# Nanobody variants against the DUF1127 domain-containing protein from Rhodobacterales

Target sequence: MQTYDALPAPLRLWLGQAVLPWSPTSARRIWNTARARGLSENDALSMLSKAEAKTLSRDTFSTQIPRNF

Starting nanobody, numbered sequentially like the target: EVQLLESGGGEVQPGGSLRLSCAASGFTIDDYGMSWYRQAPGKQREWVSTIYSLDITAYAESVKGRFTISRDNAKNTLYLQMSSLRAEDTAVYYCAASRKPPGSPERENYWGQGTLVTVKP

Here is the predicted structure of the unmutated complex.
Amino acid sequence: MQTYDALPAPLRLWLGQAVLPWSPTSARRIWNTARARGLSENDALSMLSKAEAKTLSRDTFSTQIPRNF
Amino acid sequence: EVQLLESGGGEVQPGGSLRLSCAASGFTIDDYGMSWYRQAPGKQREWVSTIYSLDITAYAESVKGRFTISRDNAKNTLYLQMSSLRAEDTAVYYCAASRKPPGSPERENYWGQGTLVTVKP
Repeated sequence: MQTYDALPAPLRLWLGQAVLPWSPTSARRIWNTARARGLSENDALSMLSKAEAKTLSRDTFSTQIPRNF
Repeated sequence: EVQLLESGGGEVQPGGSLRLSCAASGFTIDDYGMSWYRQAPGKQREWVSTIYSLDITAYAESVKGRFTISRDNAKNTLYLQMSSLRAEDTAVYYCAASRKPPGSPERENYWGQGTLVTVKP
């Protein structure tokens, strides 16, 4: 179970600044994937930012919510 | 009180450049995800770019390589440097700030009034 307060501090900060309302579980999944590949913390955040950019570029902003990344 | 005030819009020829500014007051932009959006006449508002903490940036594919988002935390100001402008970049450009405060059920979202950019055909 992933809660906001249990997240790594860089991920927690990014979630607070993200444009879309991510669940901690969805964000942690991307973070864990990047870190398992050996990517730095900043590269993991860049992966999250690219995932957000993809959703923002495809959707209107009225009610779209990212679900499981 | 919170304000976002855009400036720098205007008329420009294709291939030209403009720099937009967004002066923020009532909050510190370093704590927020700062974004630019645009809305062309008759179209839905679209996301252009976001800058996060640690200066991580993201861009819509249509502007990647031509637009650069940046900020100056000392001046509490967000920027968008636009180059190689095209007719399809004509829009009202909006500054936005977003943050989910810890422990809050609600996300803070703030919007500016917009600044018009016209790229003549």

Every structure, gain and loss described here is a computer prediction, not a measurement.

## CDR2 and CDR3 around target Q17

Q: Trial 1 changes the binder's S to F at position 53 and K to L at position 100. S53 touches target L13 and hydrogen-bonds to Q17, while K100 makes a backbone hydrogen bond with target G16. What happens?

A: A large loss is predicted against the starting design, which remains the reference. No reliable pose emerges. The phenyl ring may crowd the target helix, but the trial isolates neither change.

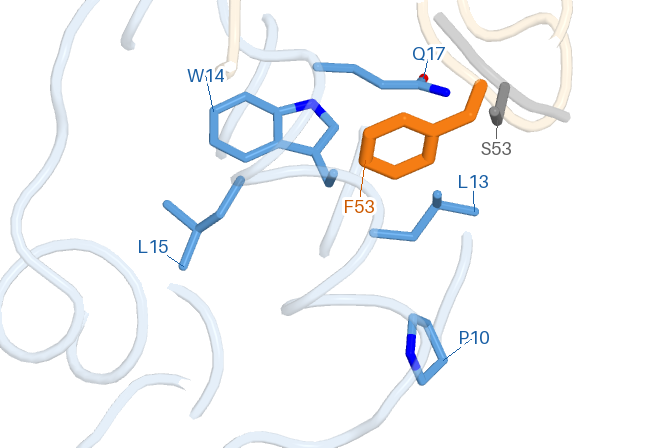
S to F at position 53, overlaid on the reference pose, with the old side chain gray, the new orange and target residues including L13 and Q17 blue. Only one of the repeated predictions is pictured each time, with dashes for its possible hydrogen bonds; the text goes by what most predictions agree on, which may be fewer bonds.

Q: Trial 2 pairs S to R at position 53 with S to Y at position 98, where serine grazes target G16 through V19. How does it fare?

A: The prediction hardly moves, so neither change is kept. R53 lies against target L13 and Q17, retaining the backbone hydrogen bond, and Y98 meets target V19 and P66. Losing serine's other bond to Q17 may offset the added packing.

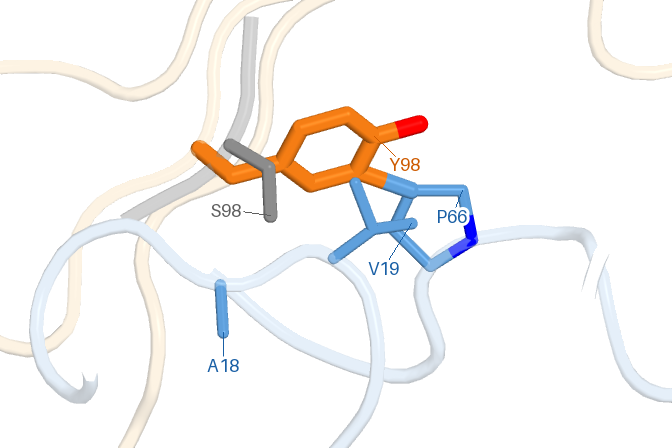
S to Y at position 98, beside target A18, V19 and P66.

Q: Trial 3 changes S to H at position 53, again facing target L13 and Q17. What follows?

A: A predicted gain makes this the reference. H53 keeps the backbone bond to target Q17, touches L13, W14 and Q17, and hydrogen-bonds to the backbone of P10. Its compact ring probably suits a site offering both packing and a polar partner.

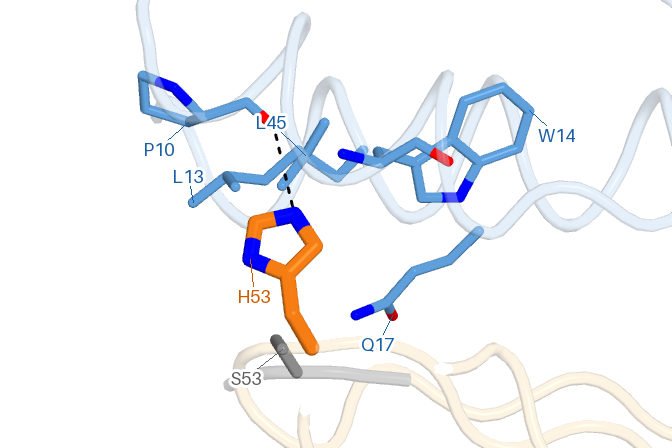
S to H at position 53, among target P10, L13, W14 and Q17.

## CDR1 and CDR2 along the target helices

Q: Binder G33 only brushes target Q17. What does trial 4, G to D at position 33, do?

A: It brings a large predicted loss and no dependable pose. There may be too little room for a side chain, and burying a charge is costly.

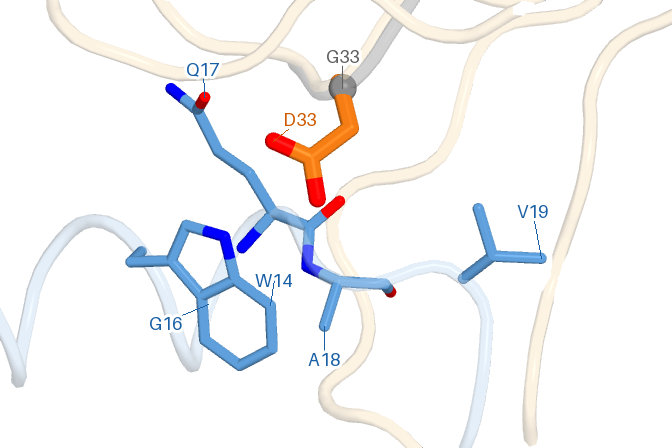
G to D at position 33, overlaid on the reference pose near target Q17, A18 and V19.

Q: Neighboring Y32 also skims target Q17. How does Y to T at position 32 fare in trial 5?

A: The result is a predicted loss. T32 still skims Q17, but binder D30 loses its backbone bond to that residue. The tyrosine may help hold CDR1 in shape.

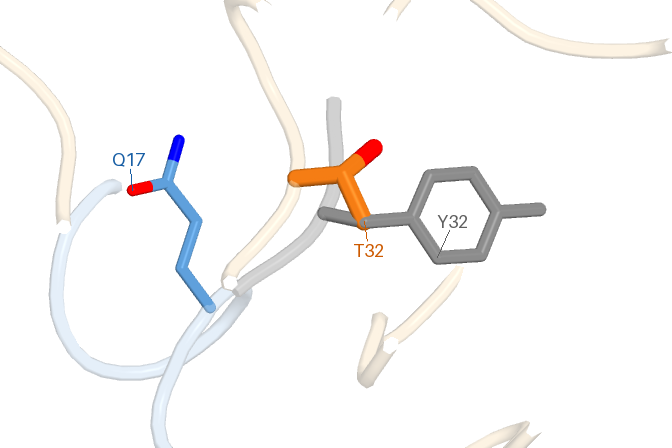
Y to T at position 32, next to target Q17.

Q: Binder Y52 rests against target W14, Q17 and S49 and hydrogen-bonds to E52. What comes of Y to L at position 52 in trial 6?

A: The predicted loss is large, and the binder cannot be placed confidently. Leucine lacks the broad ring and hydroxyl that appear to bridge two target helices.

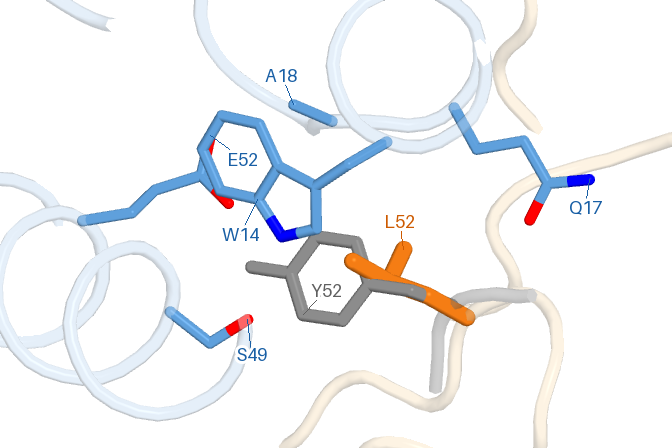
Y to L at position 52, among target W14, Q17, S49 and E52.

Q: Trial 7 returns to the glycine that brushes target Q17, with G to T at position 33. What is the effect?

A: A large predicted loss follows, with no trustworthy pose. Since threonine is neutral, limited space or a need for glycine's backbone flexibility explains both replacements better than charge does.

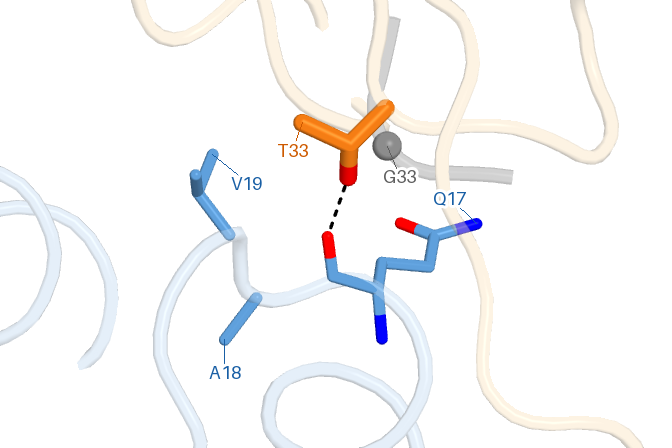
G to T at position 33, near target Q17, A18 and V19.

Q: Trial 8 combines Y to L at position 52 with D to T at position 30, whose backbone bonds to target Q17. How does the pair do?

A: It suffers a large predicted loss and leaves the pose uncertain. L52 does that alone, so little can be learned about T30.

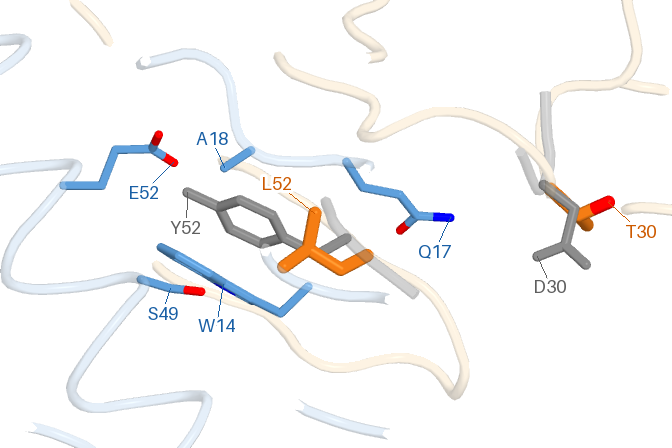
Y to L at position 52 and D to T at position 30, with target W14, Q17 and E52.

## CDR3, the target loops and flanking contacts

Q: Trial 9 changes D to S at position 30, beside target Q17, and N to Y at position 109, where asparagine touches target P66. What results?

A: This is a predicted gain, and both changes enter the reference. S30 keeps the backbone bond. Y109 lies against target I65 and P66 and hydrogen-bonds to N68 and the V19 backbone, while binder S98 gains bonds to the backbone of target Q17 and A18. Tyrosine plausibly ties two target loops together, though S30 may contribute.

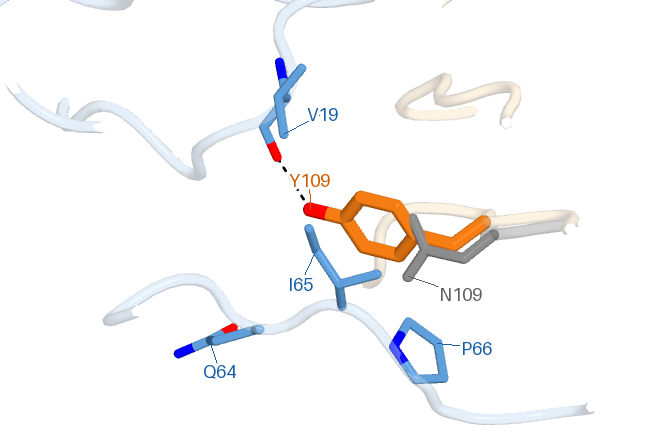
N to Y at position 109, beside target V19, I65 and P66.

Q: Trial 10 makes K to L at position 100 and Y to M at position 109. K100 touches target Y4 and G16, and Y109 spans the two loops. What happens?

A: A loss is predicted. L100 keeps the backbone bond with target G16 but leaves Y4, and M109 finds no lasting contact. A pose survives with L100 here, hinting that F53 is the greater problem in trial 1.

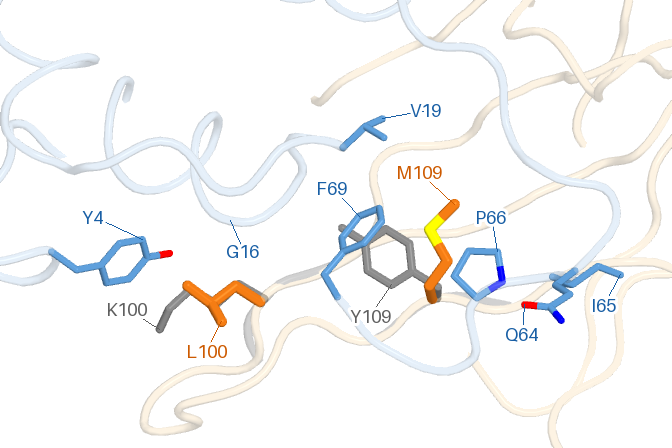
Y to M at position 109 and K to L at position 100, with target Y4, G16, V19 and P66.

Q: In CDR2, Y52 now touches target W14, A18 and S49 and bonds to E52. What does trial 11, Y to D at position 52, give?

A: It gives a large predicted loss without a reliable pose. As with leucine, the missing ring and hydroxyl probably matter, and aspartate may also repel target E52.

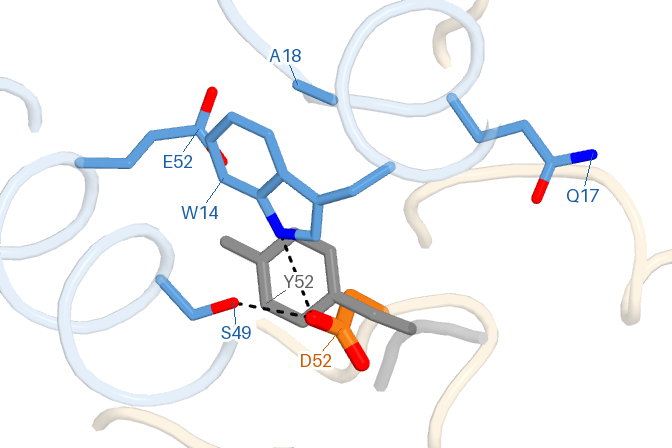
Y to D at position 52, among target W14, A18, S49 and E52.

Q: Trial 12 changes Y to T at position 109, replacing the residue that links target V19 with I65 and P66. How does it compare?

A: It shows a predicted loss. T109 holds no steady contact, and binder S98 loses both bonds to the target backbone. Threonine has a hydroxyl but probably lacks the reach.

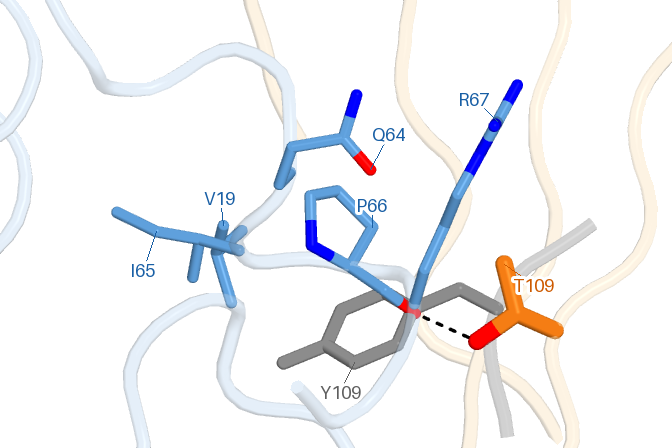
Y to T at position 109, near target V19, I65 and P66.

Q: Trial 13 replaces the same bridging residue, with Y to M at position 109 alone. What is the outcome?

A: Methionine brings a predicted loss. It merely grazes target P66 and F69, and binder S98 again loses its bonds. A long, nonpolar side chain seems insufficient here.

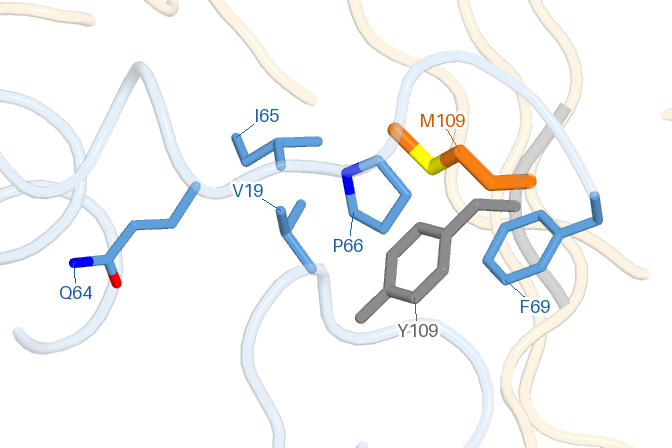
Y to M at position 109, near target V19, P66 and F69.

Q: Trial 14 joins Y to T at position 109 with T to M at position 50, where threonine scarcely reaches target V19. What follows?

A: The pair yields a predicted loss. M50 settles against target V19 and T109 against target I65, but this packing apparently cannot replace tyrosine's hydrogen bonds and ring.

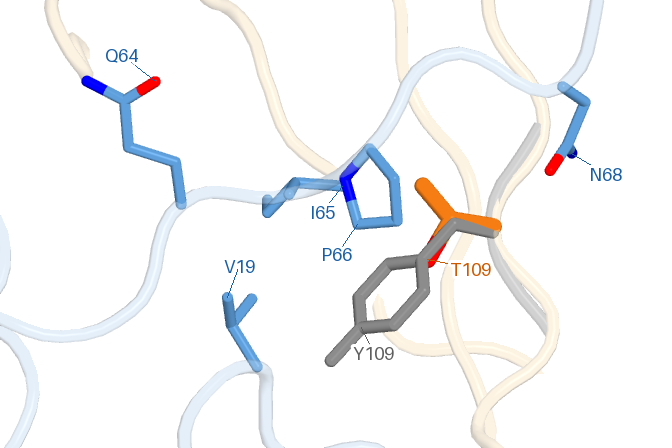
Y to T at position 109, with target V19, I65, P66 and N68.

Q: In CDR1, D31 makes a backbone bond to target Q17. What does D to H at position 31 do in trial 15?

A: The prediction stays about level, and the reference stands. H31 only brushes Q17, while binder R107 and W111 pick up target L20 and P66, respectively. These shifts may cancel out.

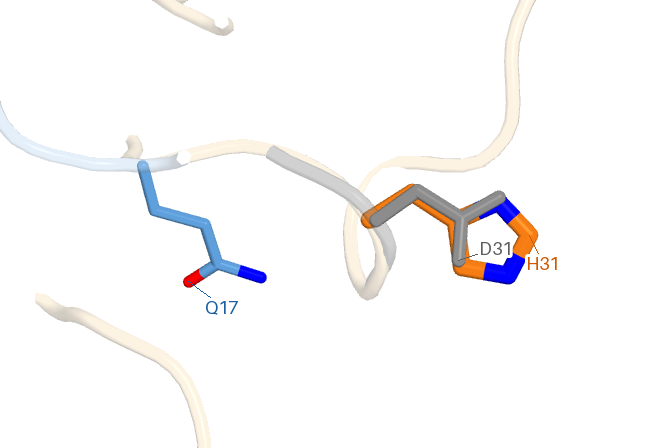
D to H at position 31, next to target Q17.

Q: Trial 16 makes Y to D at position 109, where the ring lies against target I65 and P66. How does it fare?

A: A predicted loss results. D109 has no stable target partner, and binder S98's bonds disappear. A short, charged side chain is probably a poor match for this nonpolar patch.

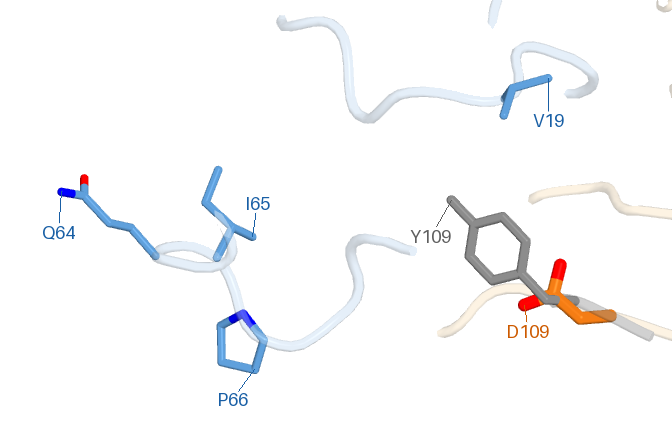
Y to D at position 109, near target V19, I65 and P66.

Q: Trial 17 combines I to L at position 56, which touches target L45, with Y to F at position 109, which bonds to target V19. What happens?

A: The combination is a predicted loss. L56 touches target L45 and S46, while F109 makes no persistent contact. This suggests that tyrosine's hydroxyl anchors the ring, although neither change is tested alone.

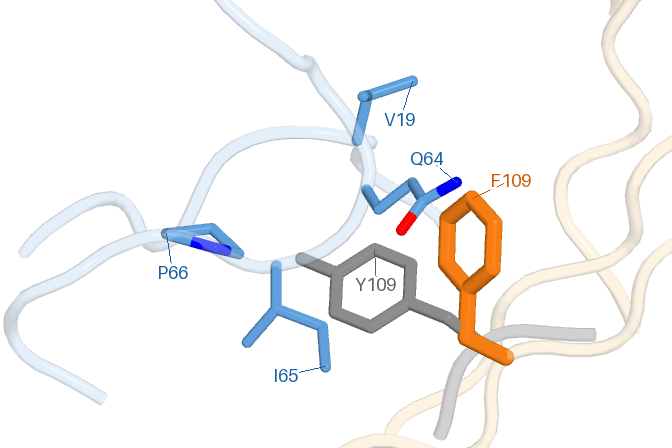
Y to F at position 109, near target V19, I65 and P66.

Q: Binder P101 sits in CDR3 with no lasting target contact. What comes of P to I at position 101 in trial 18?

A: It produces a predicted gain and joins the reference. I101 has no steady contact either, and binder S98 and R107 lose some bonds to the target backbone. The contacts do not explain this result.

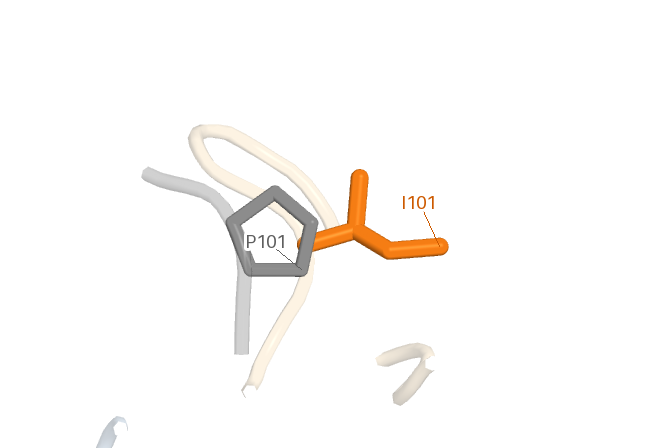
P to I at position 101, with no target residue close enough to draw.

## The whole interface

The best design comes from trial 18 and carries S30, H53, I101 and Y109: EVQLLESGGGEVQPGGSLRLSCAASGFTISDYGMSWYRQAPGKQREWVSTIYHLDITAYAESVKGRFTISRDNAKNTLYLQMSSLRAEDTAVYYCAASRKIPGSPEREYYWGQGTLVTVKP

It shows a large predicted gain over the start, with moderate confidence in the modelled interface.

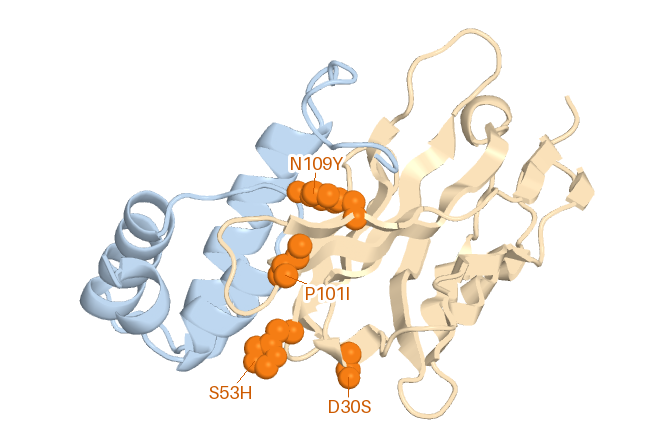
The final complex, with the target pale blue, the binder pale orange and side chains that differ from the start as orange spheres.

The predictions favor binder rings that both pack and hydrogen-bond: Y52 against target W14 and E52, H53 beside target L13, and Y109 between target V19 and the I65 and P66 patch. Around them, binder S30, S98, K100 and R107 hydrogen-bond along target G16 to A18, while binder W47, I56 and A58 cover the helix from target L45 to L56. Isoleucine is preferred to proline at position 101, for unclear reasons.

They also favor keeping G33 and Y32 in CDR1. The changes to avoid are aspartate or threonine at position 33, leucine or aspartate at position 52, and side chains at position 109 that give up tyrosine's reach or hydroxyl.